Side-chain replacements in an antibody against a cysteine proteinase inhibitor

The target is a cysteine proteinase inhibitor from Pentapetalae: MNPKTSSFVASSMIISALLQTSFLKFGRLVKVKEQVVAGVIYYLTFEAYDGGNTKVYEAKVWVKPWMNFKQLQEFKLSSVR

The starting Fv has heavy (HC) and light (LC) chains, each numbered sequentially: VH: EVQLQQSGAELVKPGASVKLSCTASGFTFTDYYMHWVKQRPEQGLEWIGRIVPVDGDTKYDPKFQGKATITADTSSNTAYLQLSSLTSEDTAVYYCARGLLLDYWGQGTTLTVSS VL: DIVLTQSQKFMSTSVGDRVSVTCKASQNIGTNLAWYQQKPGQSPKALIYSADLRFSGVPDRFTGSGSGTDFTLTISNVQSEDLAEYFCQQTYSELYTFGGGTKLEIK

Co-folded model of the target and the binder:
């Protein structure tokens, strides 16, 4: 299994879960950065649609798979496009 | 750290207008949606609307269209709620809250409309 | 409008107990459901988003569950500081709505 492919799939699944808490429709993943800690912190940049308008968002999510733990640390509009 | 500081309590007469403020600090104001929520003792929480400060885009619950106007000033990191043609039904505590998920709320502003 | 019904207005419990607060949506909203805690004299505090995910800083004794129309906030090992009113809120629609609230009293 390609590690980069697995990271991209994991990031897309995290974004899908986040958007279940809002009316936003996922567009595309723009950027992902990972920080290995006790688990992984994902720094996600993605496009989503807000009432037909495309906007860019950033989310910071801490994941510990062995504990079935996910925690949203930050969810905001991106200052970069 | 993160703060949403709301303006002080208001006592106003029916028919007047009022403008409530919510000043942000400890985070980048233009990165977050800003919401206004009304709370009355027996009625619970009612979402009024929200603004996207970076571009001024607003959305209102239909029952507040014509009653409420939400604005933001990115130079002062402040969101505003203006309420017009006040009646006793507007007596409530008004909260601002940030983000799509309402992850932080201001302390609330009590508005009393009394003759 | 999406109506959220919290059928129990008041609930009473004791420290150490487990209590469940329910919320029913008038239509299928998937997992687009959040929970808020409001302690007496305070503003609401975010607890849960996406039906079952905790916000940062929320103790793990608070758990959310459900999807579709039926949702539950469960508080295990209830503490005295959990005395509050609990509100559900839907984010399925851009026109957010809240449940009527459930006041939890601690004996």
């Amino acid at each position: 299994m390609n590690p980069k492919t697995s990271s991209f799939v994991a990031s897309s699944m995290i974004i899908s879960a986040l958007l279940q808490t809002s009316f936003l429709k996922f567009g595309r993943l723009v950027k992902v950065k990972e920080q290995v800690v006790a688990g992984v912190i994902y720094y996600l940049t993605f496009e989503a649609y807000d009432g037909g308008n495309t906007k860019v968002y950033e989310a910071k999510v801490w994941v510990k798979p062995w504990m079935n733990f996910k925690q949203l640390q930050e969810f905001k509009l991106s200052s970069v496009r | 750290e993160v703060q949403l500081q709301q303006s002080g309590a208001e006592l106003v007469k029916p028919g007047a207008s009022v403008k409530l403020s919510c000043t942000a600090s400890g985070f980048t104001f233009t990165d977050y949606y800003m919401h206004w929520v009304k709370q009355r003792p027996e009625q619970g929480l009612e979402w009024i609307g929200r603004i996207v400060p970076v571009d001024g885009d607003t959305k209102y619950d239909p029952k507040f269209q014509g009653k409420a106007t939400i604005t933001a000033d990115t130079s002062s990191n402040t969101a505003y709620l203006q309420l017009s043609s006040l009646t006793s039904e507007d007596t409530a505590v008004y909260y601002c809250a940030r983000g799509l998920l309402l992850d932080y709320w201001g302390q609330g502003t009590t508005l009393t409309v009394s003759s | 409008d999406i109506v959220l019904t919290q059928s129990q207005k008041f609930m009473s419990t004791s420290v150490g107990d487990r209590v469940s607060v329910t919320c029913k949506a008038s239509q299928n909203i998937g997992t687009n459901l959040a929970w808020y805690q409001q302690k007496p004299g305070q503003s609401p505090k975010a607890l849960i988003y996406s039906a079952d995910l905790r916000f940062s800083g929320v103790p793990d004794r608070f758990t959310g569950s459900g999807s579709g129309t039926d949702f539950t906030l469960t508080i295990s090992n209830v503490q005295s500081e959990d005395l509050a009113e609990y509100f559900c809120q839907q984010t399925y629609s851009e026109l957010y709505t809240f449940g009527g609230g459930t006041k939890l009293e601690i004996k």

All structures and binding effects here are computed predictions, not measurements.

Trial 1. HC D57 pairs with target K55, LC Y49 contacts target L72, and LC E94 touches target F23. What do HC D57L, LC Y49R and LC E94R do?

Result: Predicted affinity falls, and no reliable pose emerges. Losing the salt bridge or aromatic packing may contribute.

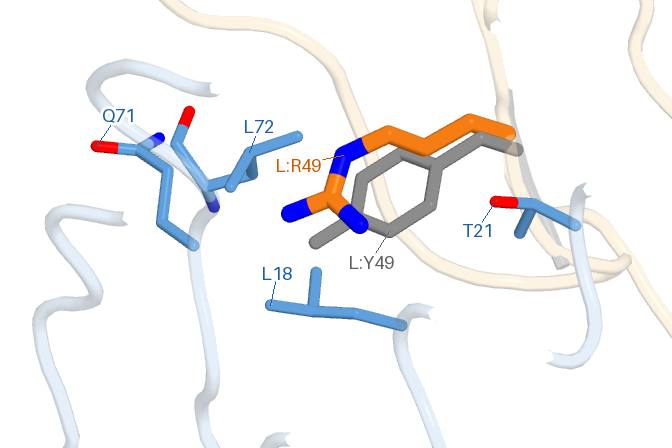
LC Y49R overlaid on the parent pose near target L72, with the old side chain gray, the new orange and target residues blue. Dashes in these pictures mark polar contacts in a single prediction; a bond that most other predictions lack is treated as absent in the text.

Trial 2. HC Y33 hydrogen-bonds to target D50 and Y57, while HC D55 grazes target K55 and HC D57 pairs with it. How do HC Y33R, D55S and D57P fare?

Result: This is a far poorer predicted binder, with uncertain placement. Removing acids and adding arginine near target K55 may be electrostatically unfavorable.

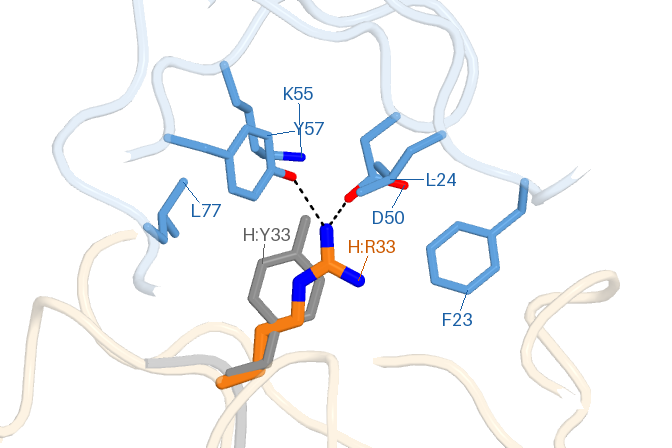
HC Y33R with target D50, K55 and Y57.

Trial 3. HC D31 and Y32 contact target K76, LC L53 brushes target K70, and LC T91 hydrogen-bonds to target T21. What follows from HC D31Y and Y32K with LC L53I and T91S?

Result: Predicted affinity drops sharply. The new contacts are unresolved, but a more positive loop could repel target K76.

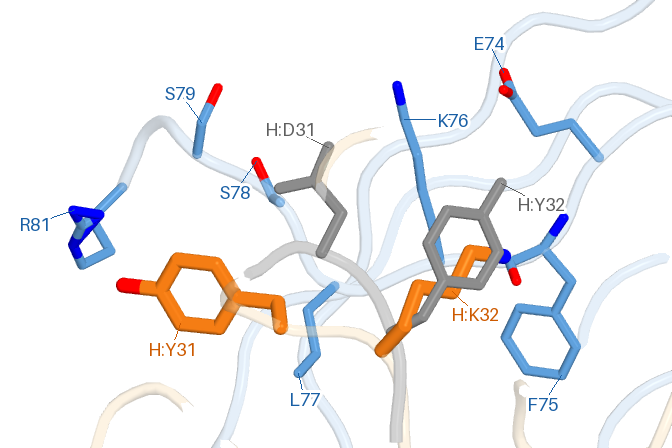
HC D31Y and Y32K overlaid on the parent pose near target E74 and K76.

Trial 4. HC Y32, D55 and L101 meet target K76, K55 and F75 respectively, and LC E94 meets target F23. What about HC Y32V, D55E and L101E with LC E94Y?

Result: The variant is a much poorer predicted binder, without a dependable pose. Placing glutamate against nonpolar target F75 is one plausible cost.

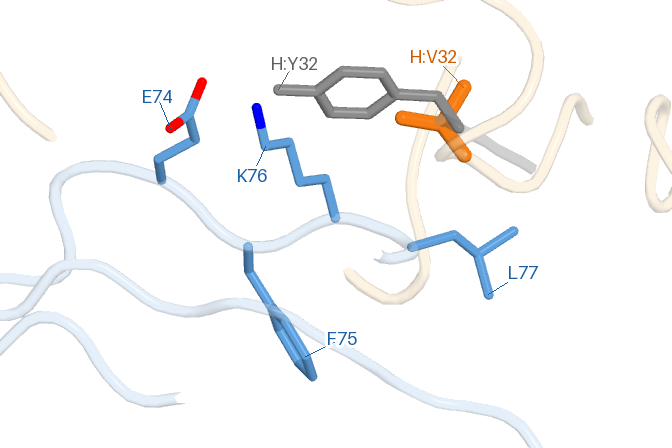
HC Y32V overlaid on the parent pose near target E74 and K76.

Trial 5. HC V52 skims target K55 and L77, and HC L101 rests against target F75. What do HC V52I and L101I change?

Result: Predicted affinity is about level, so the parent sequence stays. HC I101 packs against target L72 instead, and HC I52 remains peripheral. Keeping both residues aliphatic may explain the tolerance.

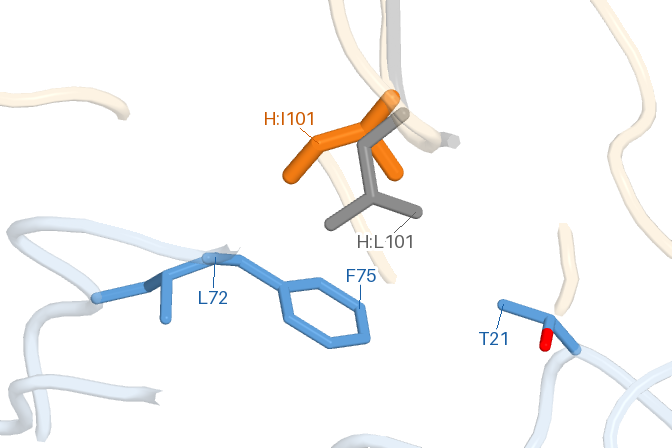
HC L101I with target T21, L72 and F75.

Trial 6. HC Y32 contacts target E74 and K76, and LC N32 hydrogen-bonds to the backbone of target Q20 through S22. How do HC Y32R and LC N32F perform?

Result: Predicted affinity falls steeply, leaving the pose uncertain. Phenylalanine cannot reproduce asparagine's side-chain hydrogen bonds, and arginine may repel target K76.

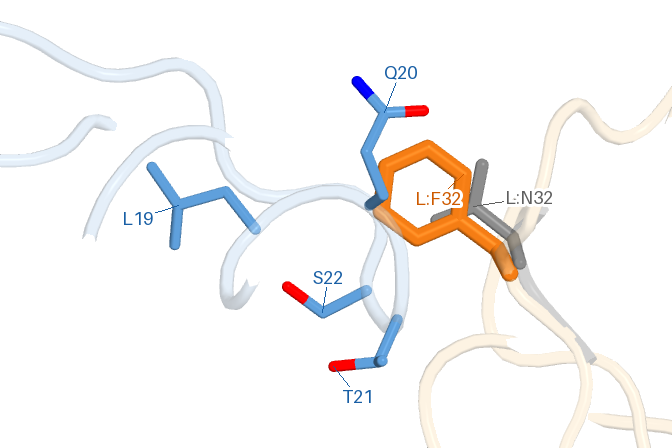
LC N32F overlaid on the parent pose near target Q20, T21 and S22.

Trial 7. HC Y32 hydrogen-bonds to target E74, LC S50 touches target T21, and LC S56 grazes target Q71 through Q73. What comes of HC Y32F with LC S50D and S56I?

Result: Predicted affinity hardly moves, and the parent sequence is kept. HC F32 loses the hydrogen bond but still packs against target K76. LC D50 touches target T21, and LC I56 meets target Q71 and Q73. The tyrosine's ring may matter more than its hydroxyl.

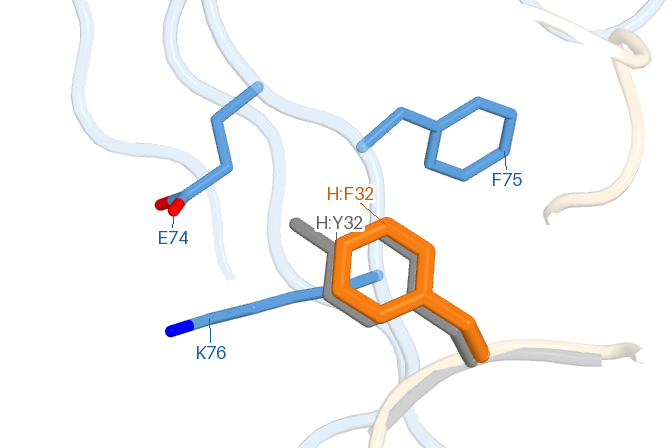
HC Y32F with target E74 and K76.

Trial 8. LC N32 and S50 both lie against target T21. What happens with LC N32W and S50K?

Result: The design is a poorer predicted binder and cannot be placed reliably. The larger side chains may crowd this helix end.

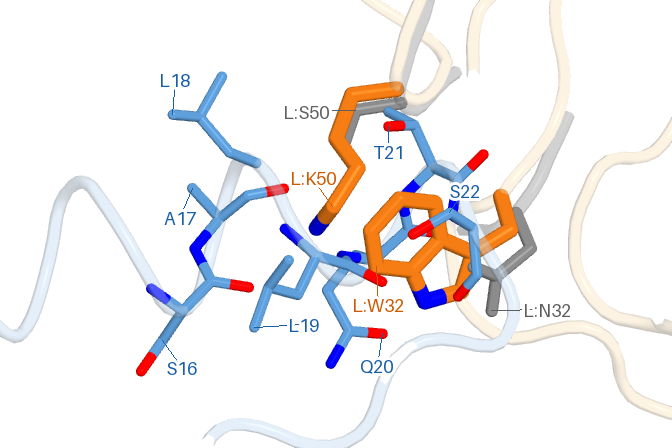
LC N32W and S50K overlaid on the parent pose near target Q20 and T21.

Trial 9. HC L100 contacts target F23, Y57 and F75, LC A51 has no steady partner, and LC R54 brushes target Q71 and L72. What about HC L100P with LC A51H and R54L?

Result: Predicted affinity rises, and this becomes the parent sequence. HC P100 keeps target Y57 and F75, LC H51 stays unengaged, and LC L54 forms backbone hydrogen bonds with target K70 and L72. That pairing may drive the gain, though no replacement is isolated.

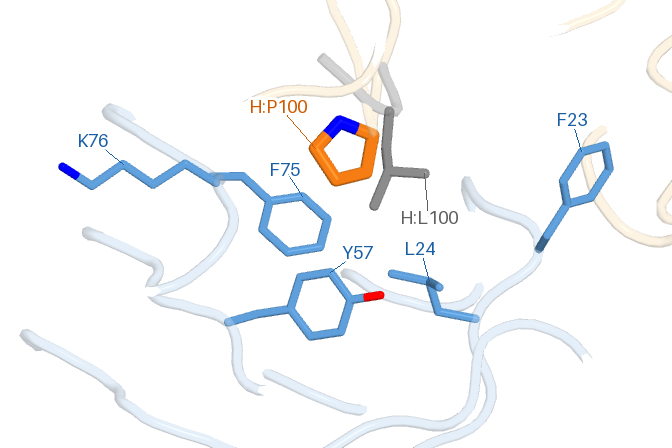
HC L100P with target F23, Y57 and F75.

Trial 10. HC Y32 touches target K76. LC S50 now hydrogen-bonds to target A17, LC D52 pairs with target K70, and LC E94 contacts target F23. How do HC Y32I and LC S50G, D52T and E94D fare?

Result: Predicted affinity declines. LC D94 still meets target F23, but the other new residues only graze the target. The lost packing, hydrogen bond and salt bridge could each contribute.

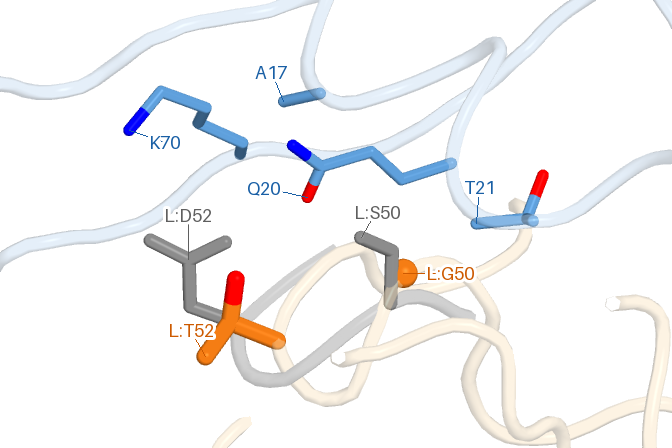
LC S50G and D52T with target A17, T21 and K70.

Trial 11. HC P100 sits against target Y57 and F75, while LC S93 makes no lasting contact. What do HC P100I and LC S93P do?

Result: They give a better predicted binder and are carried forward. HC I100 adds target L24 to its partners, while LC P93 stays out of contact. Fuller hydrophobic packing seems likely, although proline could help by stiffening its loop.

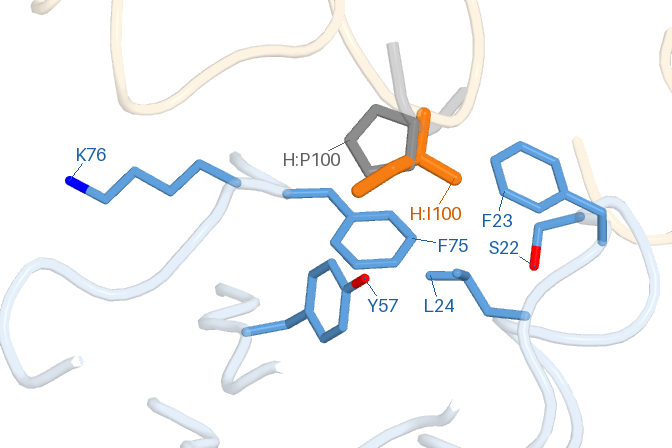
HC P100I with target L24, Y57 and F75.

Trial 12. HC Y33 hydrogen-bonds to target D50 and Y57, and LC L53, L54 and F55 run alongside target K70 through L72. What follows from HC Y33I with LC L53Q, L54H and F55N?

Result: Predicted affinity falls sharply. HC I33 keeps only target F23, LC Q53 keeps only target K70, and LC H54 loses its backbone bond to target K70. Both patches probably suffer.

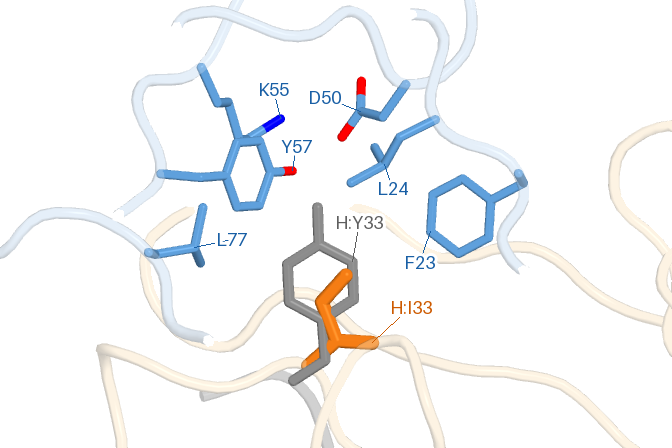
HC Y33I with target F23, D50 and Y57.

Trial 13. LC Y49 and L53 both contact target L72, and LC T91 hydrogen-bonds to target T21 and S22. How do LC Y49K, L53Q and T91I perform?

Result: This is a far poorer predicted binder. LC K49 still reaches target L72, LC Q53 does not, and LC I91 touches target S22 and F23 without hydrogen bonds. Reduced nonpolar cover over target L72 may be responsible.

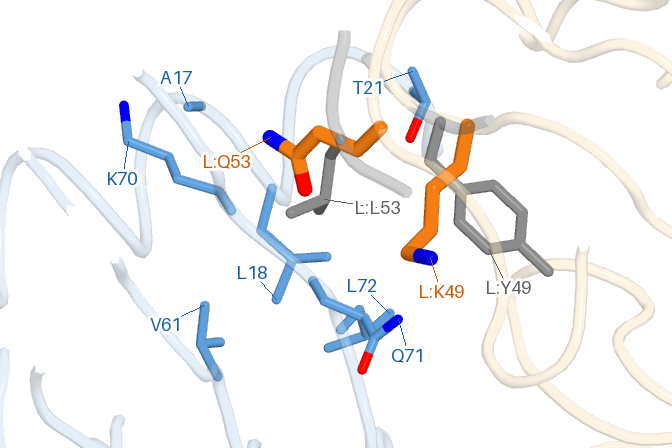
LC L53Q and Y49K with target K70, Q71 and L72.

Trial 14. HC L101 contacts target T21, S22 and F75, and LC L53 lies against target K70 through L72. What comes of HC L101P and LC L53Y?

Result: Predicted affinity drops greatly, with no trustworthy pose. Proline may distort the loop, or tyrosine may be too bulky.

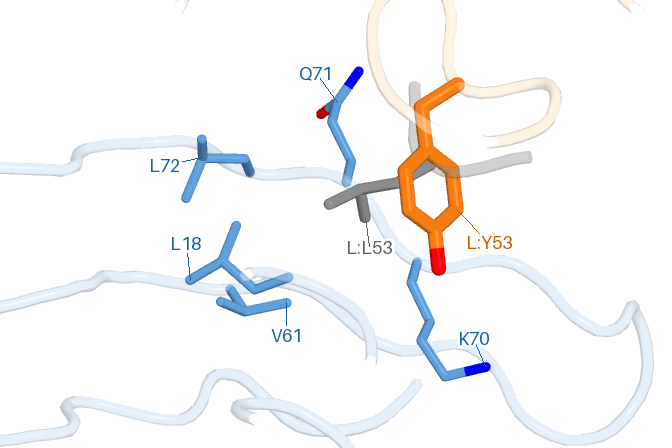
LC L53Y with target L18, K70 and L72.

Trial 15. HC D55 pairs with target K55, LC D52 pairs with target K70, and LC Y96 touches target F23. What about HC D55V with LC D52E and Y96M?

Result: The variant is a much poorer predicted binder whose contacts are unresolved. Removing a salt bridge and an aromatic partner could account for this.

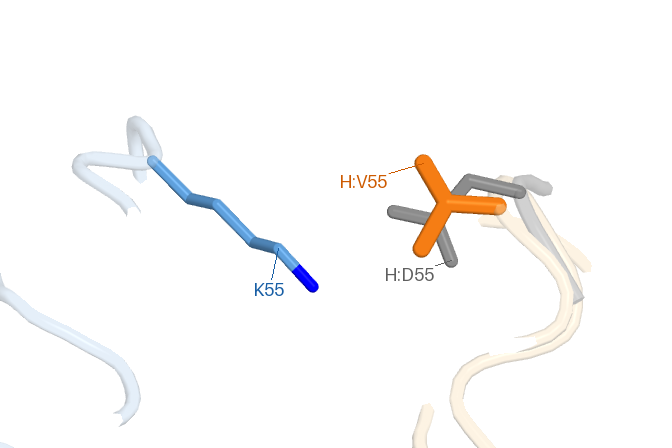
HC D55V overlaid on the parent pose near target K55.

Trial 16. LC F55 skims target Q71 and L72, LC T91 hydrogen-bonds to target T21 and S22, LC E94 touches target F23, and LC L95 has no steady contact. What do LC F55T, T91V, E94N and L95T do?

Result: Predicted affinity rises, and these replacements are kept. LC V91 packs against target T21 through F23, while the other new residues make only glancing contact. HC W47 and K59 also meet target F23. Better enclosure of that ring may outweigh the lost hydrogen bonds, but individual contributions are unclear.

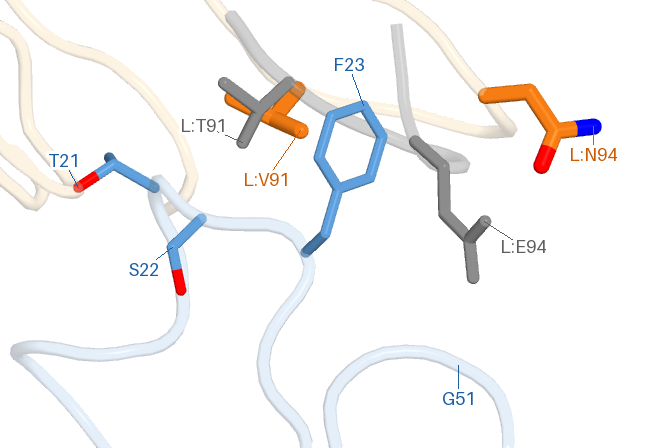
LC T91V and E94N with target T21, S22 and F23.

The best design carries HC L100I and LC A51H, R54L, F55T, T91V, S93P, E94N and L95T. It is a far better predicted binder than the start, with an interface modelled at moderate confidence: VH: EVQLQQSGAELVKPGASVKLSCTASGFTFTDYYMHWVKQRPEQGLEWIGRIVPVDGDTKYDPKFQGKATITADTSSNTAYLQLSSLTSEDTAVYYCARGILLDYWGQGTTLTVSS VL: DIVLTQSQKFMSTSVGDRVSVTCKASQNIGTNLAWYQQKPGQSPKALIYSHDLLTSGVPDRFTGSGSGTDFTLTISNVQSEDLAEYFCQQVYPNTYTFGGGTKLEIK

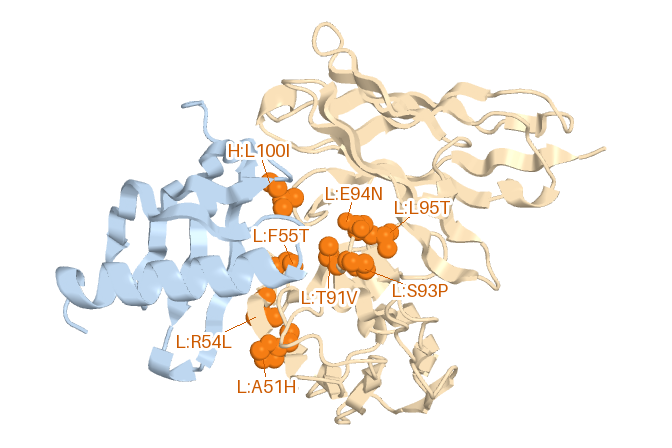
The final complex, with the target pale blue, the binder pale orange and changed side chains as orange spheres.

The predictions favor aliphatic residues at HC 100 and 101 against the patch around target F75, with compact LC V91 and aromatic LC Y96 beside target F23. Along target K70 through L72, they favor packing from LC Y49 and L53 and backbone pairing from LC L54.

Around these patches, the favored design keeps HC Y33 for hydrogen bonds to target D50 and Y57, an aromatic ring at HC 32 against target K76, and LC N32 beside target Q20. Acidic HC D55 and LC D52 complement target K55 and K70.

The predictions discourage positive charge at HC 32 or LC 49, large rings at LC 32, glutamate or proline at HC 101, and replacing HC Y33 or LC L53. Because every trial combines replacements, these preferences for single positions remain inferences.